# Nanobody variants against a Duganella DUF4019 protein

The target is a DUF4019 domain-containing protein from Duganella.

Target sequence: MKKLIPFALAALLASGSAVAQGAKEVSDARAATENFMKLMDAEEYSAAWNASADSVRKETSKMAWNLLSSAVHLPLGAARGHSYKSASVKPGTITFEYVGDYENSHNVQESITTVREKDGMWRVSGYGIHADSKPATP

Starting nanobody sequence: QGQLVESGGGLVQPGGSLRLSCADAGDTSGTLETAWYRQAPGKERELVAHIVLRTIPEYADFVKGRFTISRDNAKSTLYLQMNSLKPEDTAMYYCARTNAIFGPGYYWGQGTRVTVSA

In silico complex, binder last:
Amino acid sequence: MKKLIPFALAALLASGSAVAQGAKEVSDARAATENFMKLMDAEEYSAAWNASADSVRKETSKMAWNLLSSAVHLPLGAARGHSYKSASVKPGTITFEYVGDYENSHNVQESITTVREKDGMWRVSGYGIHADSKPATP
Amino acid sequence: QGQLVESGGGLVQPGGSLRLSCADAGDTSGTLETAWYRQAPGKERELVAHIVLRTIPEYADFVKGRFTISRDNAKSTLYLQMNSLKPEDTAMYYCARTNAIFGPGYYWGQGTRVTVSA
Repeated sequence: MKKLIPFALAALLASGSAVAQGAKEVSDARAATENFMKLMDAEEYSAAWNASADSVRKETSKMAWNLLSSAVHLPLGAARGHSYKSASVKPGTITFEYVGDYENSHNVQESITTVREKDGMWRVSGYGIHADSKPATP
Repeated sequence: QGQLVESGGGLVQPGGSLRLSCADAGDTSGTLETAWYRQAPGKERELVAHIVLRTIPEYADFVKGRFTISRDNAKSTLYLQMNSLKPEDTAMYYCARTNAIFGPGYYWGQGTRVTVSA
């Protein structure tokens, strides 16, 4: 009886390894995203900026970020929750879509982009709020 | 790209000046940020300057006081005054606006080319 290391076994192990690594990356990126949203909901805008990717901190000062974040969240009112919708995965970049519920605005579309930085950590690099068809406030 | 139209690009010698304009005929009522970006061949797009909340200008470090961003709110027109131009400023220049804090959601113009060469 001849015993070879089966290609299928090696392929299965390699496939299992790649799937586990991809799931971990999505999980890590989602954790970074949800921590960011928690800080924004708590109006801890400076902390959210500190936790963001280098690209955010290089392009936008902490002061401008605080003012812009306040301007966005003031008309929305207090956050009531965020419902996860989907993830779009690219190498080194994962974008999450949520629907946010706020005191003054419901069904708010939230797009949050994360990147894996050189230290291996996933950090928020983009944050968009979009209400195409039903404006939250005039 | 719909509603944003850049102009004022061209060929200029090192040390020269250009004034870029961006006419925005679209709905600007929710705009949180207006900006100039640039992209040199083979390079990623990079922020040059932006105006946050229609009033607060910020500049990329490489600008070093050479450029001034401004906005005429009555005309819905964004400007970039570019002085002391260098060959490394050669790029396609885009204006942009967004209702988002950061990331996807920018509305872009078609760009205007700036070439700085001896």

All structures and binding changes described here are computational predictions, not experimental observations.

## CDR3 and the target's strands

The first candidate, F102L in the nanobody's CDR3, is predicted to weaken binding. F102 rests against target V56, E59, S125 and G126 and shares a backbone hydrogen bond with target Y127. The leucine variant cannot be placed reliably, so a poor fit for its branched side chain is only a guess. The starting design remains the baseline.

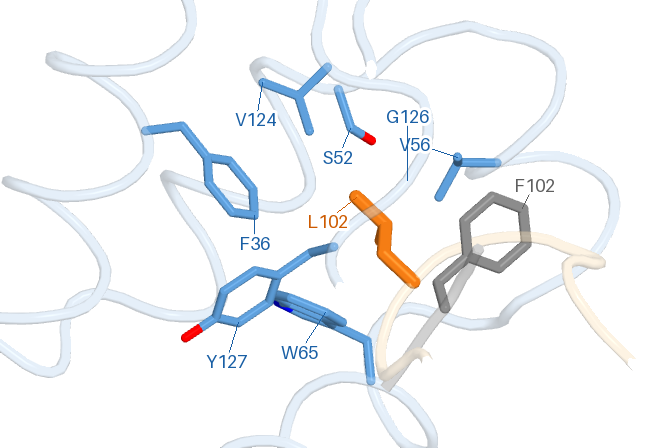
F102L near target V56, W65 and Y127, with the old side chain gray, the new one orange and target residues blue. These views use one predicted model apiece and draw its polar contacts as dashes; the description keeps to bonds found in a majority of the models.

With A100K, also in CDR3, predicted affinity decreases. The alanine only grazes target Y127, G128 and I129, and the lysine variant has no dependable binding geometry. A long, charged side chain may be hard to accommodate beside this strand.

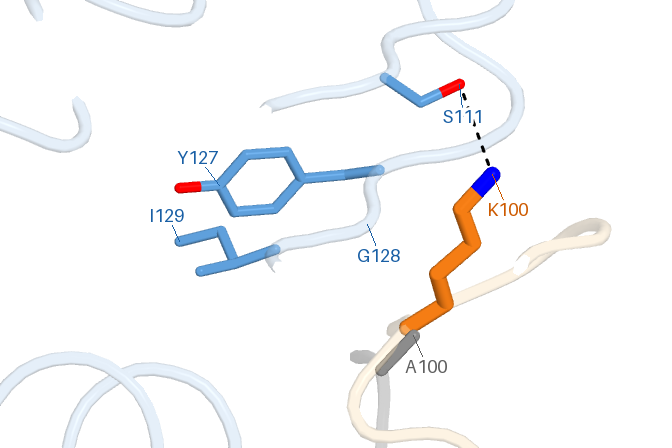
A100K with target S111, Y127, G128 and I129.

Computed binding goes up with G105Y, which becomes the baseline. Neither residue holds a stable target contact from this CDR3 position, but binder E33 now meets target L68, and binder V52 meets target A64. The benefit may be indirect, perhaps because replacing a flexible glycine restricts the loop's shape.

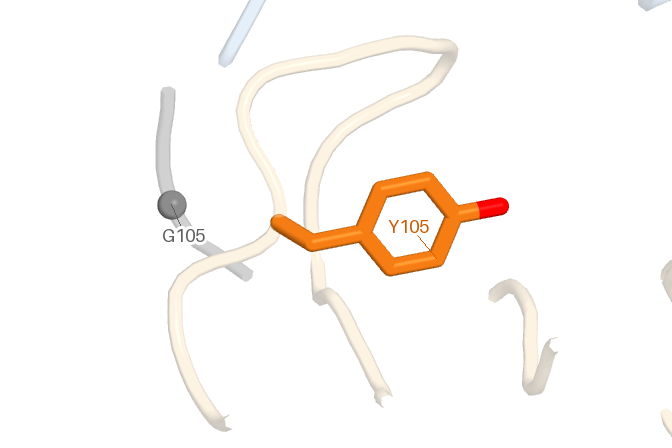
G105Y, with the old binder overlaid on the new pose and no target residue near enough to draw.

## CDR2 and the target's helix

L53F is predicted to weaken binding sharply. In CDR2, L53 nestles against L67, L68 and A71, a nonpolar patch on a target helix. With phenylalanine, the nanobody's placement becomes uncertain. Hydrophobicity alone seems insufficient, and a broad, rigid ring may be the wrong shape for this patch.

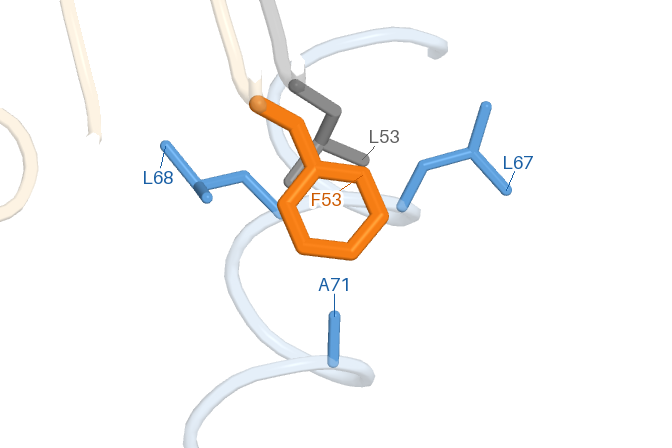
L53F beside target L67, L68 and A71.

Predicted binding is reduced by I56V, another CDR2 mutation. Valine is one carbon smaller, yet both side chains make just a glancing contact with target L67. The contacts do not explain the loss.

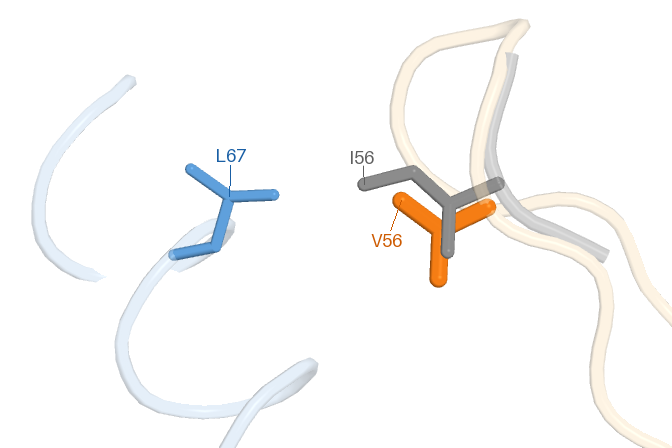
I56V beside target L67.

## The CDR3 backbone

G103V leaves predicted binding essentially unchanged. The glycine's backbone hydrogen bond to target Y127 gives way to light contact with target G126 and Y127. That particular bond appears dispensable, but valine brings no clear benefit and the baseline keeps G103.

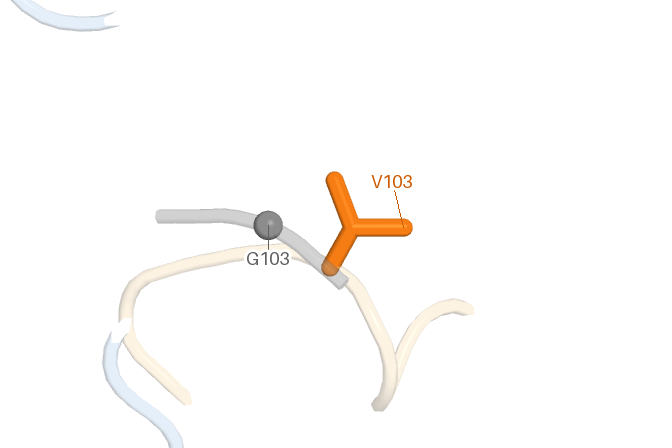
G103V, with no target residue close enough to show.

## CDR1 and CDR2 along target residues 60 to 72

Computed binding goes down with L32V in CDR1. L32 lies against V72 on the target helix, while the valine variant yields no trustworthy complex. Valine is shorter and branches closer to the backbone, so it may fail to reach the same surface.

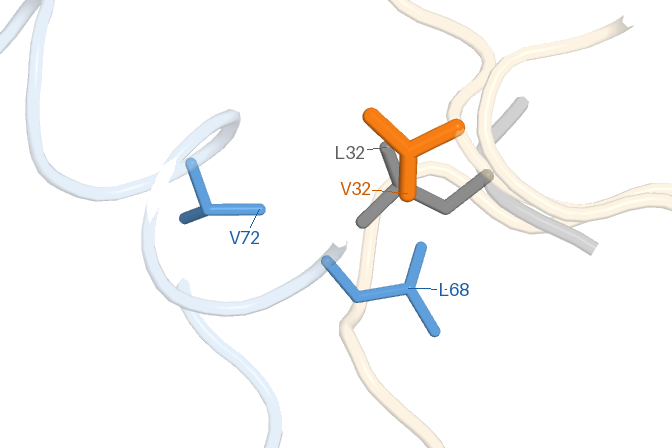
L32V with target L68 and V72.

For L53N, predicted affinity decreases steeply. The leucine covers target L67, L68 and A71, and no reliable arrangement emerges with asparagine. A polar amide is probably a poor partner for those hydrocarbon side chains. Together with L53F, this suggests that both shape and nonpolar character matter.

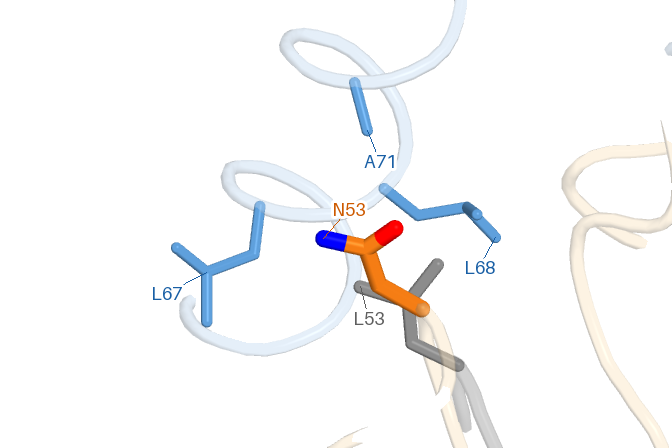
L53N with target L67, L68 and A71.

L32M is predicted to weaken binding. Methionine is nonpolar and long enough in principle to replace leucine against target V72, but the modelled complex is too uncertain to show whether it does. Since valine also falls short, leucine may offer a useful combination of reach and branching.

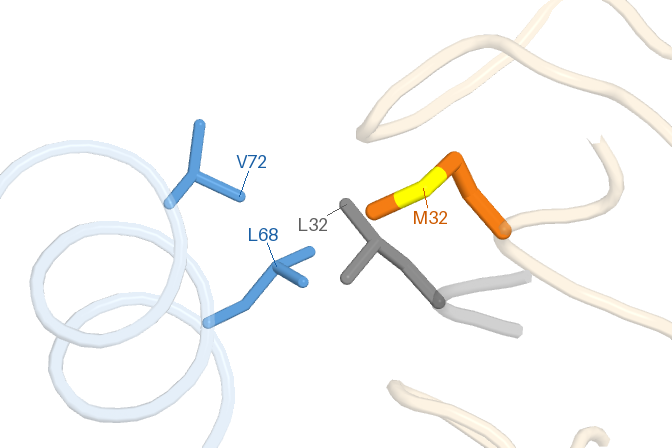
L32M next to target L68 and V72.

With H50Q in CDR2, predicted binding is greatly reduced. H50 sits against T60 in a target loop, and the glutamine variant has no well-defined placement. Glutamine can mimic some of histidine's hydrogen bonding but lacks its flat ring, which may be what this contact needs.

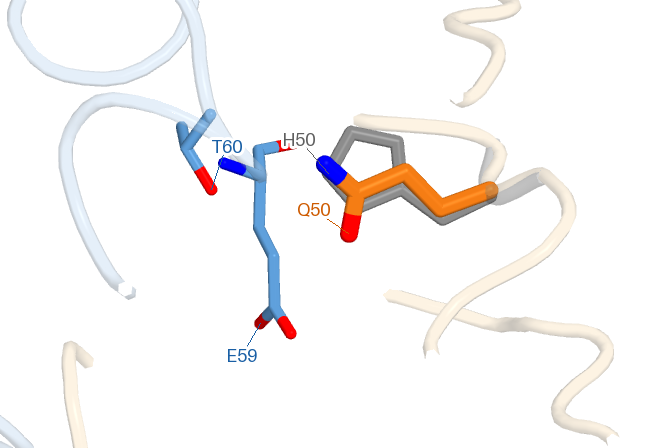
H50Q overlaid on the earlier design's pose, with target E59 and T60.

## Position 102 and target V56

F102A is predicted to strengthen binding greatly, and it joins G105Y in the baseline. Before the mutation, F102 touches target F36, V56, W65 and V124 through Y127. Alanine retains only the V56 contact and the backbone hydrogen bond to Y127.

Elsewhere, binder Y105 gains hydrogen bonds to the backbone and side chain of target T113 and settles against target G126, while binder E33 loses target L68. Removing the ring plausibly lets CDR3 sit better against the strands. A residue with many contacts can still be holding its neighbors back.

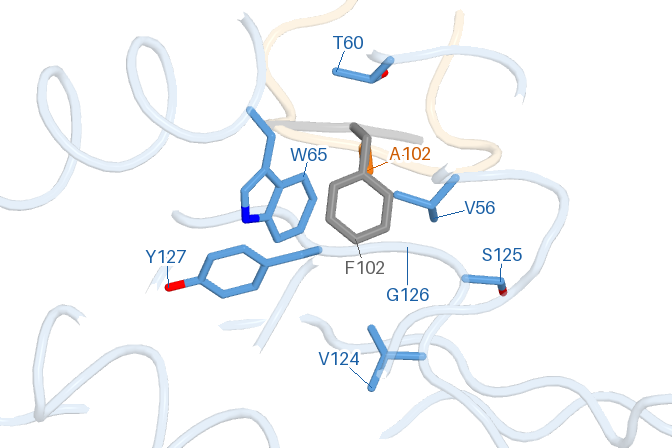
F102A among target V56, T60, W65 and V124 through Y127.

Computed binding drops a long way with A102L. Leucine keeps alanine's interactions and adds packing against target W65, G126 and Y127, so more contact again fails to help. Bulk here probably carries a steric cost, and leucine's earlier loss to phenylalanine suggests that shape counts too.

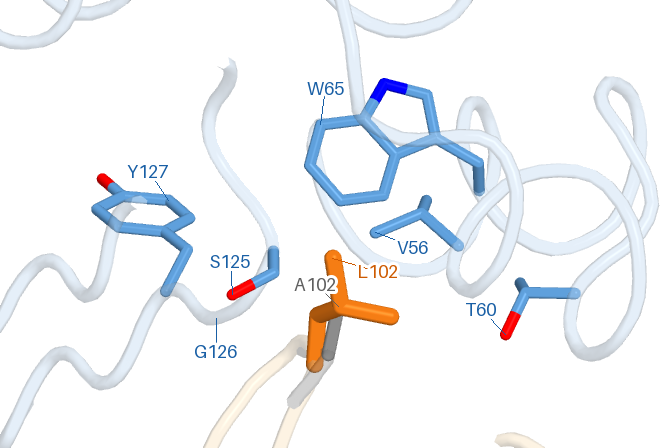
A102L among target V56, W65, G126 and Y127.

## CDR1 beside target L68

Predicted affinity increases with E33T, and the mutation is carried forward. In this baseline the glutamate has no lasting target contact, whereas threonine brushes target L68. So faint a contact explains little, but removing a charge near a nonpolar surface may help.

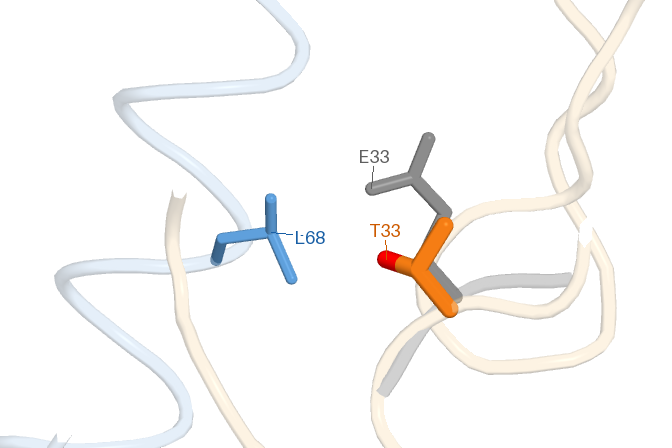
E33T beside target L68.

## Position 100 and target G128

A100L is predicted to weaken binding substantially. Where alanine skims target Y127 and G128, leucine presses against G128 and the nanobody shifts. Binder Y105 loses its hydrogen bonds to target T113, and framework residue Y37 loses its packing against target E59. The local contact seems to come at the expense of the wider interface.

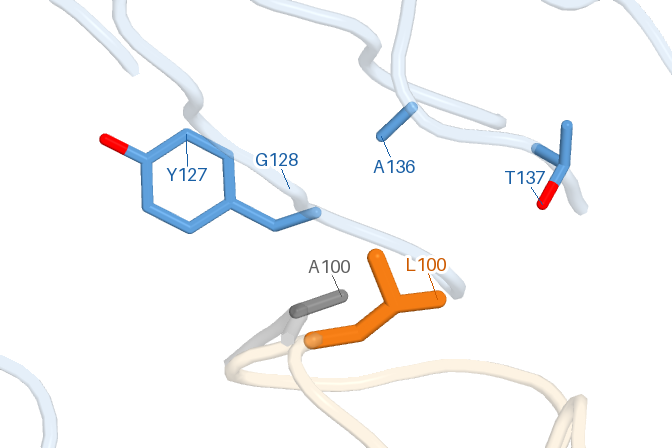
A100L with target Y127, G128, A136 and T137.

With A100N, computed binding stays about level. Asparagine also meets target G128 and adds a hydrogen bond to the backbone of target D132, but binder Y105 loses its bond to the backbone of target T113. The gain and loss may cancel, and A100 stays.

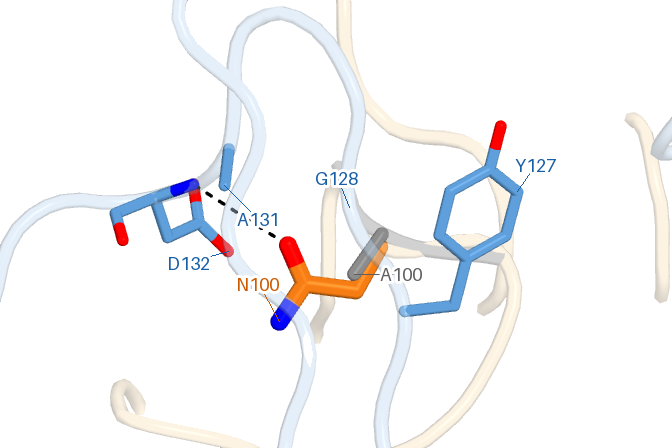
A100N with target Y127, G128, A131 and D132.

## Where the target's helices and strands meet

Predicted binding is reduced by V52L in CDR2. Valine and leucine both lie against target A64 and L68, so the contacts offer no clear explanation. The longer side chain may simply crowd a space that valine already fills.

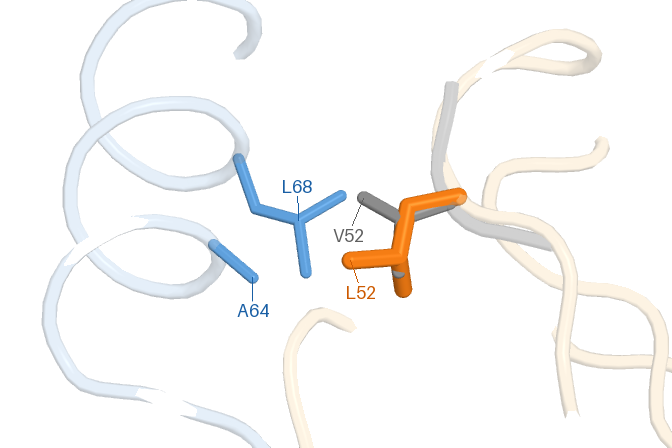
V52L against target A64 and L68.

I101Q in CDR3 brings a large decrease in predicted affinity. I101 bridges the target's helical W65, L68 and V72 and its strand residue Y127, with which it also shares a backbone hydrogen bond. The glutamine variant cannot be positioned with confidence. Burying an amide among these largely nonpolar side chains is likely costly.

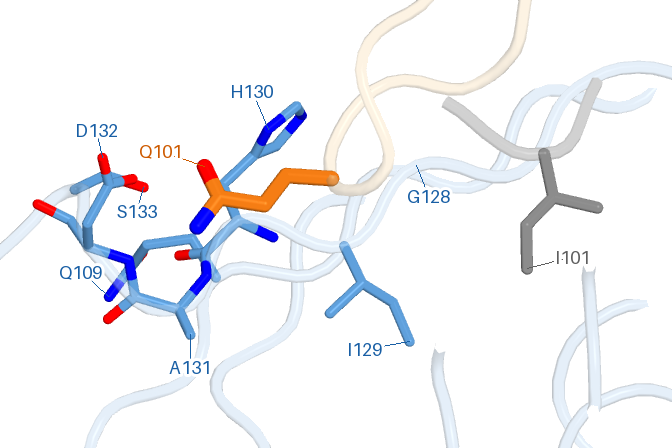
I101Q overlaid on the earlier design's pose, with target Q109 and G128 through S133.

Predicted binding is about the same with A102S. Serine gives up the contact with target V56, keeps the backbone pairing with target Y127 and adds a hydrogen bond to that residue's backbone. Small size appears to matter more than polarity here, and the baseline retains alanine.

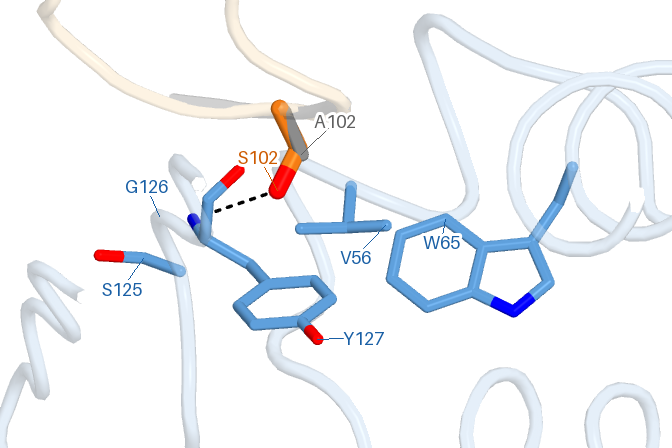
A102S among target V56, W65, S125, G126 and Y127.

## The interface as a whole

The best design in the series carries E33T/F102A/G105Y. Its predicted binding is greatly improved over the start, and its interface is modelled with confidence.

Final nanobody sequence: QGQLVESGGGLVQPGGSLRLSCADAGDTSGTLTTAWYRQAPGKERELVAHIVLRTIPEYADFVKGRFTISRDNAKSTLYLQMNSLKPEDTAMYYCARTNAIAGPYYYWGQGTRVTVSA

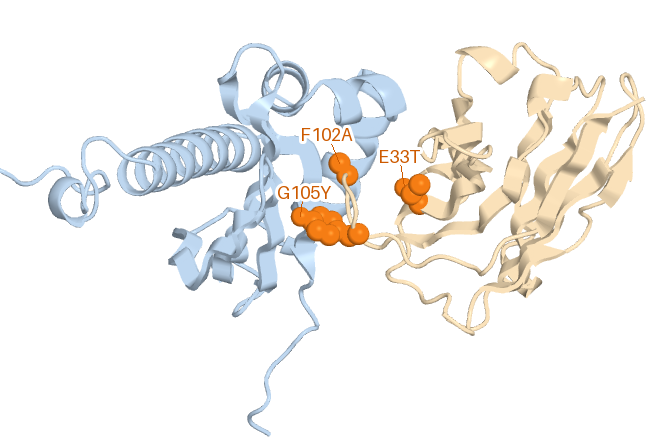
The final complex, with the target pale blue, the nanobody pale orange and the side chains of E33T/F102A/G105Y as orange spheres.

Against the target helix from A64 to V72, the predictions favor closely fitted aliphatic side chains: leucine at binder positions 32 and 53, valine at 52 and isoleucine at 101. Nearby, they favor binder H50 against target T60, isoleucine over valine at binder position 56, and threonine over glutamate at 33. Binder Y37 and L47 meet target E59, and binder E58 hydrogen bonds to target S61, although no candidate tests those positions.

Along the target strands, the predictions favor backbone pairing from binder positions 101 and 102 to target Y127, with a small residue, alanine or serine, at 102. With alanine there, binder Y105 reaches target T113 and lies across target G126 through G128. Binder position 100 accepts alanine or asparagine, and 103 accepts glycine or valine.

The binder substitutions to avoid, by these predictions, are polar amides at 53 or 101, phenylalanine at 53, glutamine at 50, leucine or lysine at 100, and bulky residues at 102. Even conservative swaps facing the helix lower computed binding, and added contacts are no guarantee of a better fit.